The target was a DUF695 domain-containing protein from Lysobacter psychrotolerans, possibly a single domain of it. Its binding site spanned several strands, nearby loops and a helix, mixing hydrophobic patches with many acidic side chains.

Target sequence: MVDATMASNLNWTSASHEGDDGISTVRLRQLDASFNFRALPERLNLLWNGADTDAGRDAMARFEQRVLARLANDEDTALVLVFVEPDHGEFVFHSRSTTAFLAMLESLEQESAPYPIEIDHESDPDGQFYRDYAAELRG

Starting nanobody (VHH): QVQLQESGGGLVQPGGSLRLSCAASGDLRNVLRTGWYRQSPGKQRELVATIDAYGSRNHVYSVKGRFTISRENAKNAWYLQMNSLKPEDTGVYYCHARFFMFHYSWGQGTQVTVSS

A model of the two together, with the target as the first chain:
């Protein structure tokens, strides 16, 4: 995340930890006070398989850049947390609906292979997942 | 400290089923995710399935539709139901708990061998 993506990337807090299997990171989006979780009540947890190779990590990075570009002015879906583990990644979104989320995902530039993702969702109108993590990250 | 203990591993023929159990002792109030990893010889441990504190579940593609994670909060336990087992599923299976801020607990592992 660099200065050219300042509206989205300067608003991120990150932390990392080196464990037995490699480096784990978390990036938390700094949400301003006006962010309204109740307008985006569906939390979507997107699991990215295959971060244990350079090719897989590169593909995941391209996917993230396409997502960030697509969401830059989007009012229906927001990316709020990114976890990267040695073997997989996880992207946590809030969206107005699963339909809006899937439409966003389908609009992304496709590559020769399907993105290696699995998605689950949950109603989280108070943003509890994000708020709990944000509180723990501040310490 | 949280301590985790797996059970339910073993030798099974292709197409068979096993159910792994993880029993946890200690305080799980700050757990973010619980789950299962596996490790084949010569490979890095890889995620198999997770269930988070808020009910969301994920399974990696290679096991989706065959394996199901579940959790019993009252017993501090979680389970992996493994159906339609294949030789590729052979490995040591570890139960795993991730707490906020990179605190992790691992079981000692249980061997699953799928062989005719």
């Amino acid at each position: 995340m660099v200065d050219a993506t300042m509206a989205s990337n300067l608003n991120w807090t990150s932390a990392s930890h080196e464990g037995d299997d490699g480096i784990s990171t978390v990036r938390l989006r700094q949400l301003d006070a006006s962010f309204n979780f109740r307008a985006l009540p569906e939390r979507l947890n997107l699991l990215w398989n295959g971060a244990d190779t350079d090719a897989g990590r590169d593909a995941m990075a391209r996917f993230e850049q396409r997502v960030l570009a697509r969401l830059a002015n989007d009012e229906d879906t927001a990316l709020v947390l990114v976890f990267v583990e040695p073997d997989h990644g996880e992207f946590v979104f809030h969206s107005r609906s699963t339909t809006a989320f899937l439409a966003m995902l389908e609009s992304l530039e496709q590559e020769s292979a399907p993105y290696p993702i699995e998605i689950d969702h949950e109603s989280d109108p108070d943003g509890q997942f994000y708020r709990d993590y944000a509180a723990e990250l501040r310490g | 400290q949280v301590q985790l203990q797996e059970s339910g591993g073993g030798l099974v023929q292709p197409g068979g089923s096993l159910r792994l159990s993880c029993a946890a002792s200690g305080d799980l109030r700050n757990v973010l995710r619980t789950g299962w990893y596996r490790q084949s010889p010569g490979k890095q441990r890889e995620l198999v399935a997770t269930i988070d504190a808020y009910g969301s579940r994920n399974h990696v593609y290679s096991v989706k539709g065959r394996f199901t994670i579940s959790r019993e909060n009252a017993k501090n336990a979680w389970y992996l139901q493994m159906n339609s087992l294949k030789p590729e599923d052979t490995g040591v299976y570890y139960c795993h708990a991730r707490f906020f801020m990179f605190h992790y607990s691992w079981g000692q592992g249980t061997q699953v061998t799928v062989s005719s």

Both chains are numbered sequentially, without an antibody numbering scheme. At the start, CDR2 lay near target Arg43, Asp120 and Phe129, CDR3 reached from target His17 and Glu85 to the helix around target Tyr133, and CDR1 and the framework added further contacts. All structures and binding changes described here are computational predictions, and none was measured.

## Variant 1

Arg57Thr/Arg98Gln/Met101Pro/Phe102Leu was predicted to bind far worse than the starting design. No reliable complex emerged, so the new contacts were unknown. In CDR3, Arg98 had formed a salt bridge with target Glu85, which neutral glutamine cannot reproduce. That loss may have mattered, but the mutations were not separated.

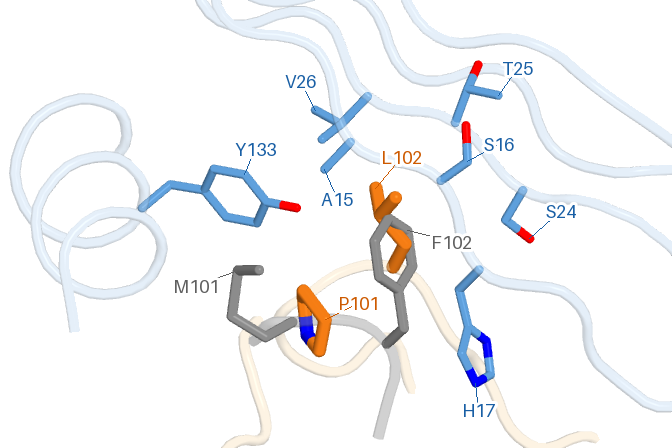
Phe102Leu and Met101Pro near target His17, Val26 and Tyr133, with old side chains in gray, new ones in orange and target residues in blue. The close-ups each come from a single predicted structure, whose polar contacts are dashed; the discussion ignores those that don't recur across predictions.

## Variant 2

Asn58Ile/Phe100Leu/Met101Pro/Phe102Leu greatly outperformed the starting design in silico and became the current lead. In CDR2, Ile58 kept the contact with target Leu47 and added target Asn45, plausibly giving that strand surface a better nonpolar partner. In CDR3, Leu100 and Pro101 preserved their predecessors' helix contacts, while Leu102 covered less of the strands. No single mutation could be credited, although Met101Pro and Phe102Leu, shared with variant 1, were evidently tolerated here.

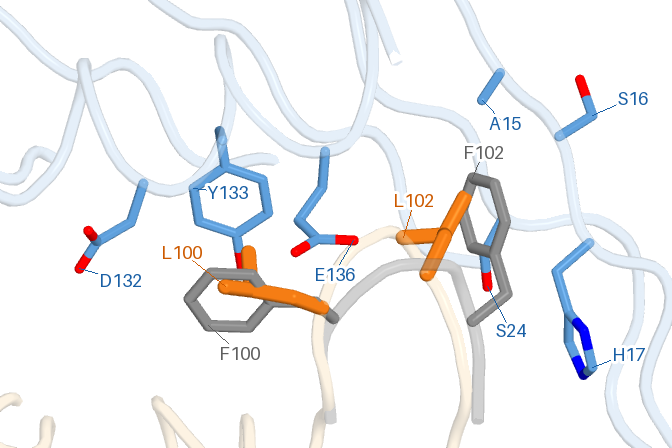
Phe102Leu and Phe100Leu with target His17, Ser24, Asp132, Tyr133 and Glu136.

## Variant 3

With Asp52Tyr/Arg57His/Ile58Trp/Leu102Met, computed binding went down sharply. The nanobody could not be placed with confidence. Tyrosine removed the charge that had paired Asp52 with target Arg43, and tryptophan may have been too bulky beside target Asn45 and Leu47. Either could have disturbed CDR2.

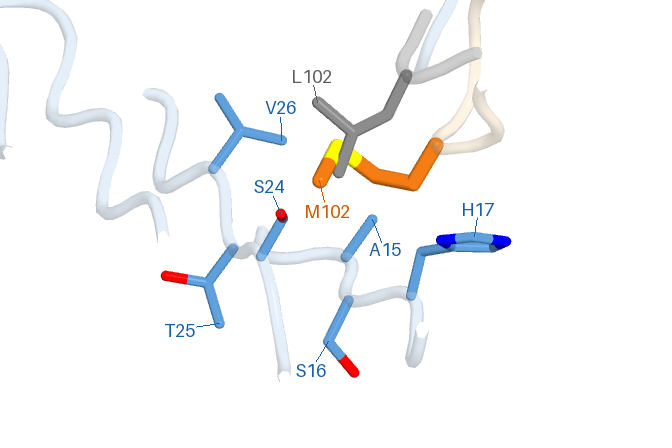
Leu102Met beside target Ala15 to His17 and Ser24 to Val26.

## Variant 4

Tyr54Val was predicted to be strongly deleterious. This CDR2 tyrosine had rested against target Gln128 and Phe129 and hydrogen-bonded to target Asp132. With valine, no dependable binding mode was found, probably because its short, branched side chain offered the helix neither a ring nor a hydroxyl.

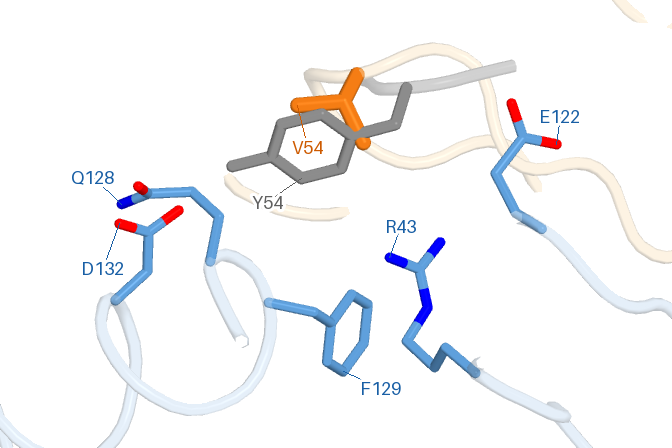
Tyr54Val with target Gln128, Phe129 and Asp132.

## Variant 5

Arg57Ala was predicted to be beneficial and was carried into the current lead. This CDR2 position hydrogen-bonded to target Asp120 through its backbone, so alanine kept the interaction. Neighbouring Ser56 also gained a hydrogen bond to target Asn45. Removing a long, flexible side chain with no steady partner may have helped the loop settle.

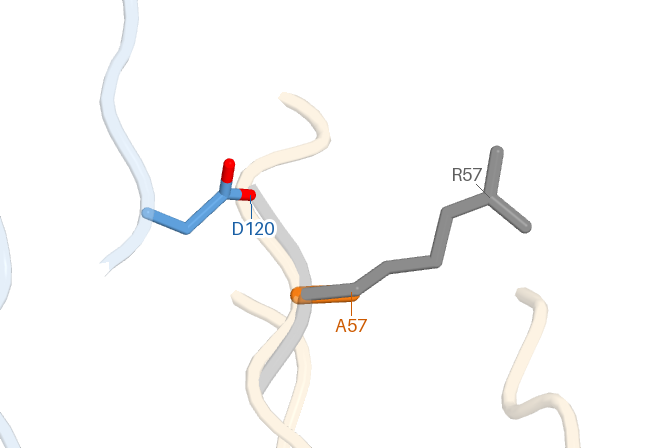
Arg57Ala beside target Asp120.

## Variant 6

Leu32Ile/Tyr54Phe/Leu100Ile/Pro101Trp underperformed the current lead by a wide margin in silico. All the replaced residues had faced the target helix, and the variant had no trustworthy pose. Possible causes included the missing hydroxyl that had bonded to target Asp132, altered branching near target Tyr133, and tryptophan's bulk beside target Glu136 and Leu137.

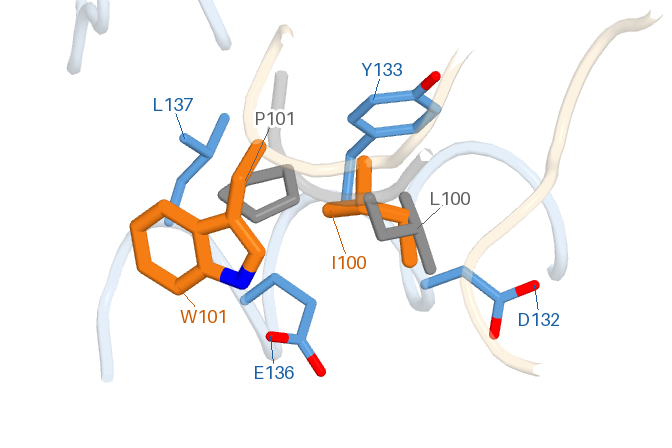
Pro101Trp and Leu100Ile laid onto the earlier design's pose, with target Asp132, Tyr133, Glu136 and Leu137.

## Variant 7

Asp52Glu sent computed binding steeply down. Although the charge was unchanged, this CDR2 residue lost its salt bridge with target Arg43 and lay against target Phe129 instead. Tyr54 also lost its hydrogen bond to target Asp132, and new bonds from Ser56 to target Arg43 and Glu122 did not compensate. The extra methylene apparently put the carboxylate out of position.

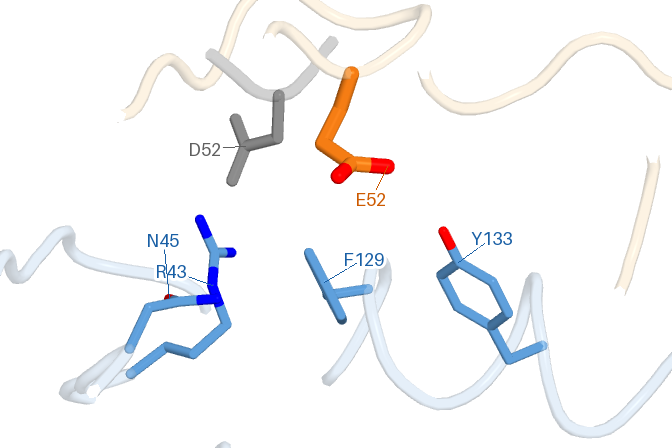
Asp52Glu among target Arg43, Asn45, Phe129 and Tyr133.

## Variant 8

Ser56Gly was predicted to be neutral and was not kept. Glycine gave up serine's hydrogen bonds to target Asn45 and Asp120, and the Ala57 backbone bond went too, while Ile58 gained contact with target Asp120. These CDR2 hydrogen bonds seemed dispensable, or were offset by the new packing.

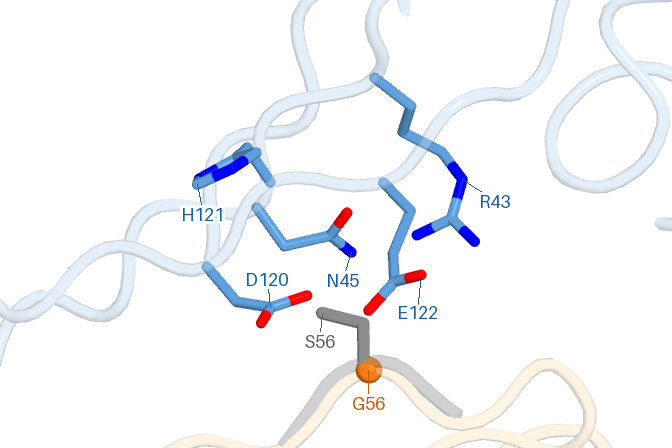
Ser56Gly with target Asn45, Asp120 and Glu122.

## Variant 9

The His103Ala variant was predicted to bind much worse than the current lead. Both side chains at this CDR3 position only grazed target His17, and the sole loss elsewhere was the bond from Ser56 to target Asn45. The contacts did not explain so large a drop, though histidine may have supported the loop's shape.

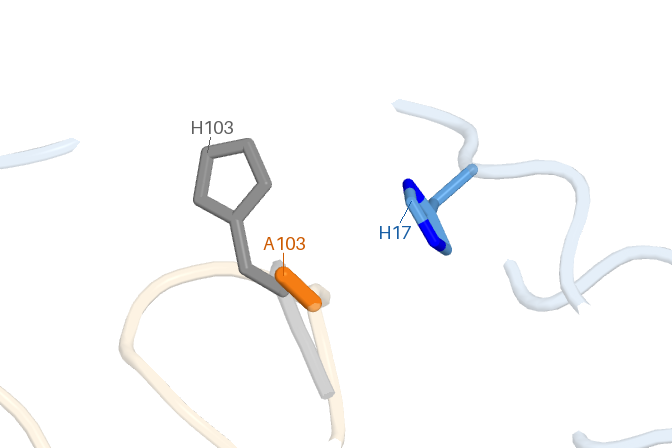
His103Ala beside target His17.

## Variant 10

Arg33Tyr/Tyr54Lys/Ile58Leu/Arg98His was predicted to be highly deleterious. Its placement on the target was uncertain. Arg33 in CDR1 had paired with target Glu90, and Arg98 with target Glu85 and Glu90. Tyrosine and a mostly neutral histidine would suit that acidic patch poorly, but the simultaneous loss of Tyr54 was another likely cause.

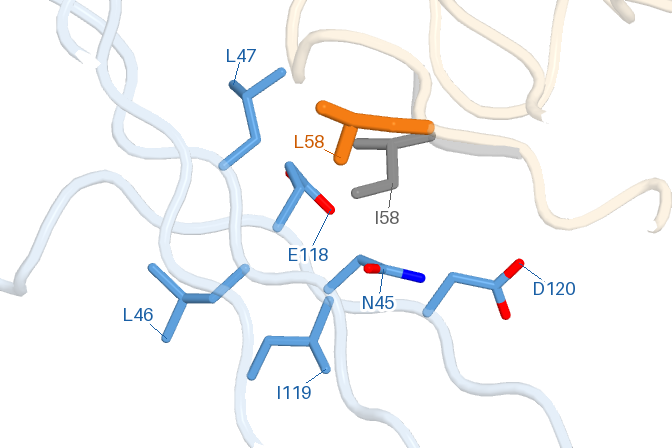
Ile58Leu laid onto the earlier design's pose, with target Asn45, Leu47 and Glu118.

## Variant 11

Computed binding fell markedly with Tyr54Asn. Asparagine merely brushed target Glu122, leaving behind the tyrosine's contacts with target Gln128, Phe129 and Asp132. Together with the valine result, this suggested that a small side chain, polar or not, could not stand in for tyrosine against the helix.

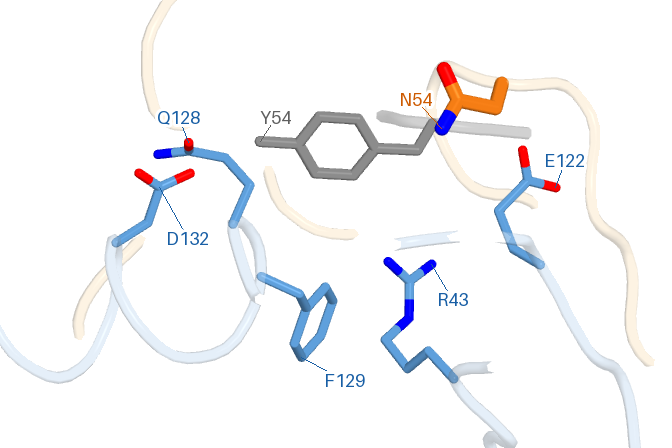
Tyr54Asn with target Glu122, Gln128, Phe129 and Asp132.

## Variant 12

Ser56Tyr heavily underperformed the current lead in silico. No convincing complex was obtained. Because glycine had been tolerated, crowding near target Asn45 and Asp120 was a likelier explanation than the loss of serine's hydrogen bonds.

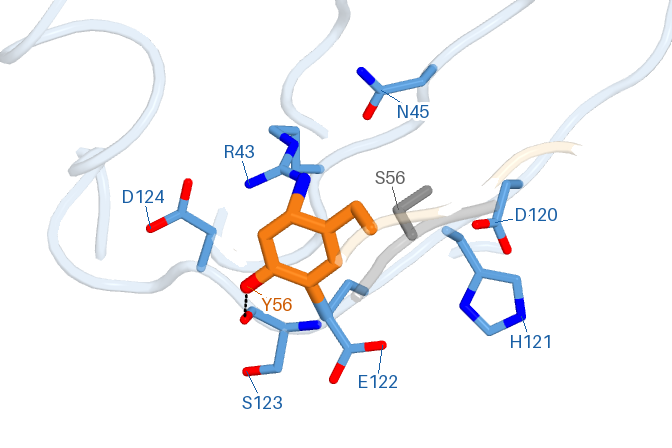
Ser56Tyr among target Arg43, Asn45, Asp120 and Glu122.

## Variant 13

With Tyr104Leu, the nanobody was predicted to bind far worse. The CDR3 tyrosine had lain against target His17, Ser24 and Glu85, hydrogen-bonding to the latter two, which leucine scarcely reached. Leu100 also lost contact with target Asp132. A purely nonpolar side chain may have been ill suited to these polar surroundings.

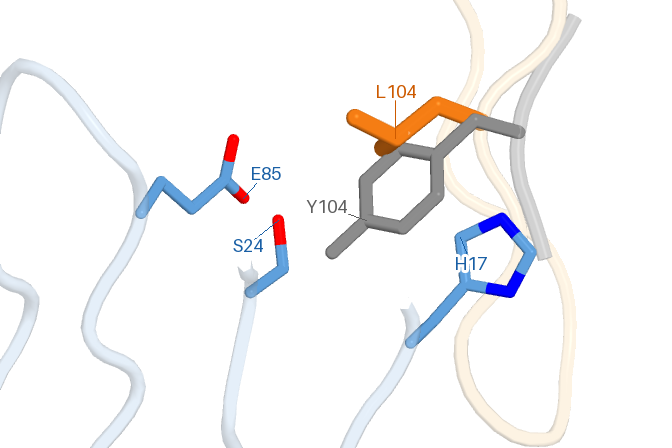
Tyr104Leu with target His17, Ser24 and Glu85.

## Variant 14

Arg98Tyr brought computed binding down substantially. Arginine had touched target Phe83 and formed salt bridges with target Glu85 and Glu90, whereas tyrosine rested only on target Tyr133. This isolated change supported the inference that the acidic patch favored a positive partner in CDR3.

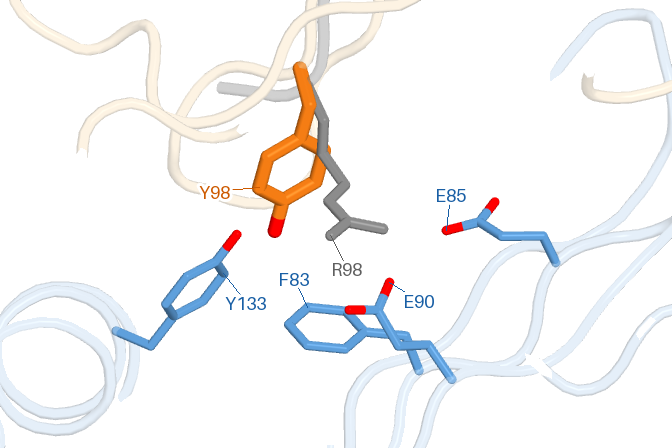
Arg98Tyr with target Phe83, Glu85, Glu90 and Tyr133.

## Variant 15

Tyr104Asp outperformed the current lead in silico and replaced it. Aspartate made no lasting contact with the target, but His103 now packed against target His17, Leu102 against target Ala15, and Asp52 against target Phe129. A few contacts were lost, including that of Arg98 with target Phe83. Tyrosine's own interactions were therefore not essential. Unlike leucine, a small charged residue may have sat comfortably in solvent and let CDR3 adjust.

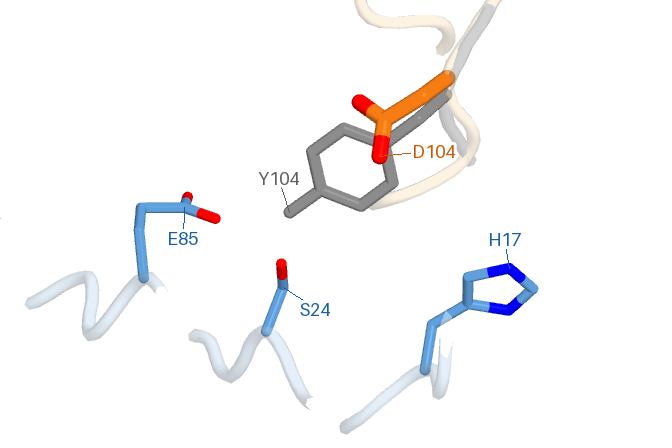
Tyr104Asp with target His17, Ser24 and Glu85.

## Variant 16

Asn30Tyr/Arg33Thr/Tyr54Asn/Ile58Tyr was predicted to bind much worse than the current lead. No reliable pose was found. Tyr54Asn had already been deleterious alone, and threonine could not keep the salt bridge from Arg33 to target Glu90. The effects of the new tyrosines in CDR1 and CDR2 could not be separated from these losses.

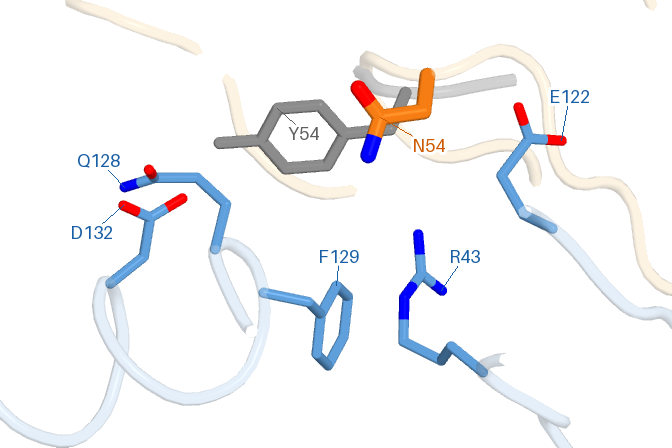
Tyr54Asn laid onto the earlier design's pose, with target Gln128, Phe129 and Asp132.

## The final design

The best design was variant 15, carrying Arg57Ala/Asn58Ile/Phe100Leu/Met101Pro/Phe102Leu/Tyr104Asp. It was predicted to bind far better than the starting nanobody, and its interface was modelled with confidence.

Final sequence: QVQLQESGGGLVQPGGSLRLSCAASGDLRNVLRTGWYRQSPGKQRELVATIDAYGSAIHVYSVKGRFTISRENAKNAWYLQMNSLKPEDTGVYYCHARFLPLHDSWGQGTQVTVSS

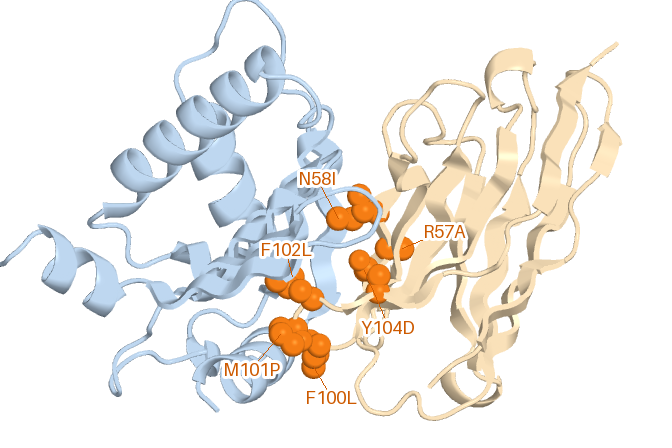
The whole final complex, with the target in pale blue, the binder in pale orange and side chains that differ from the start as orange spheres.

## What the predictions favored

The predictions favored well-placed charge pairs: binder Asp52 with target Arg43, and binder Arg98 with target Glu85. Binder Arg33 paired with target Glu90, though it was never changed alone. Against the helix, binder Tyr54 supplied a ring for target Gln128 and Phe129 and a hydroxyl for target Asp132.

Around these anchors, the favored side chains were nonpolar and moderate in size: Ile58 on target Asn45 and Leu47, Leu100 and Pro101 on the helix, and Leu102 across the strands. These were supported only as a group. Binder position 56 suited a small residue, alanine sufficed for the backbone bond at 57, histidine was best retained at 103, and aspartate was preferred at 104.

The predictions argued against shrinking binder Tyr54, lengthening Asp52, removing the charge of Arg98, adding bulk at position 56, or placing leucine in the polar surroundings of position 104.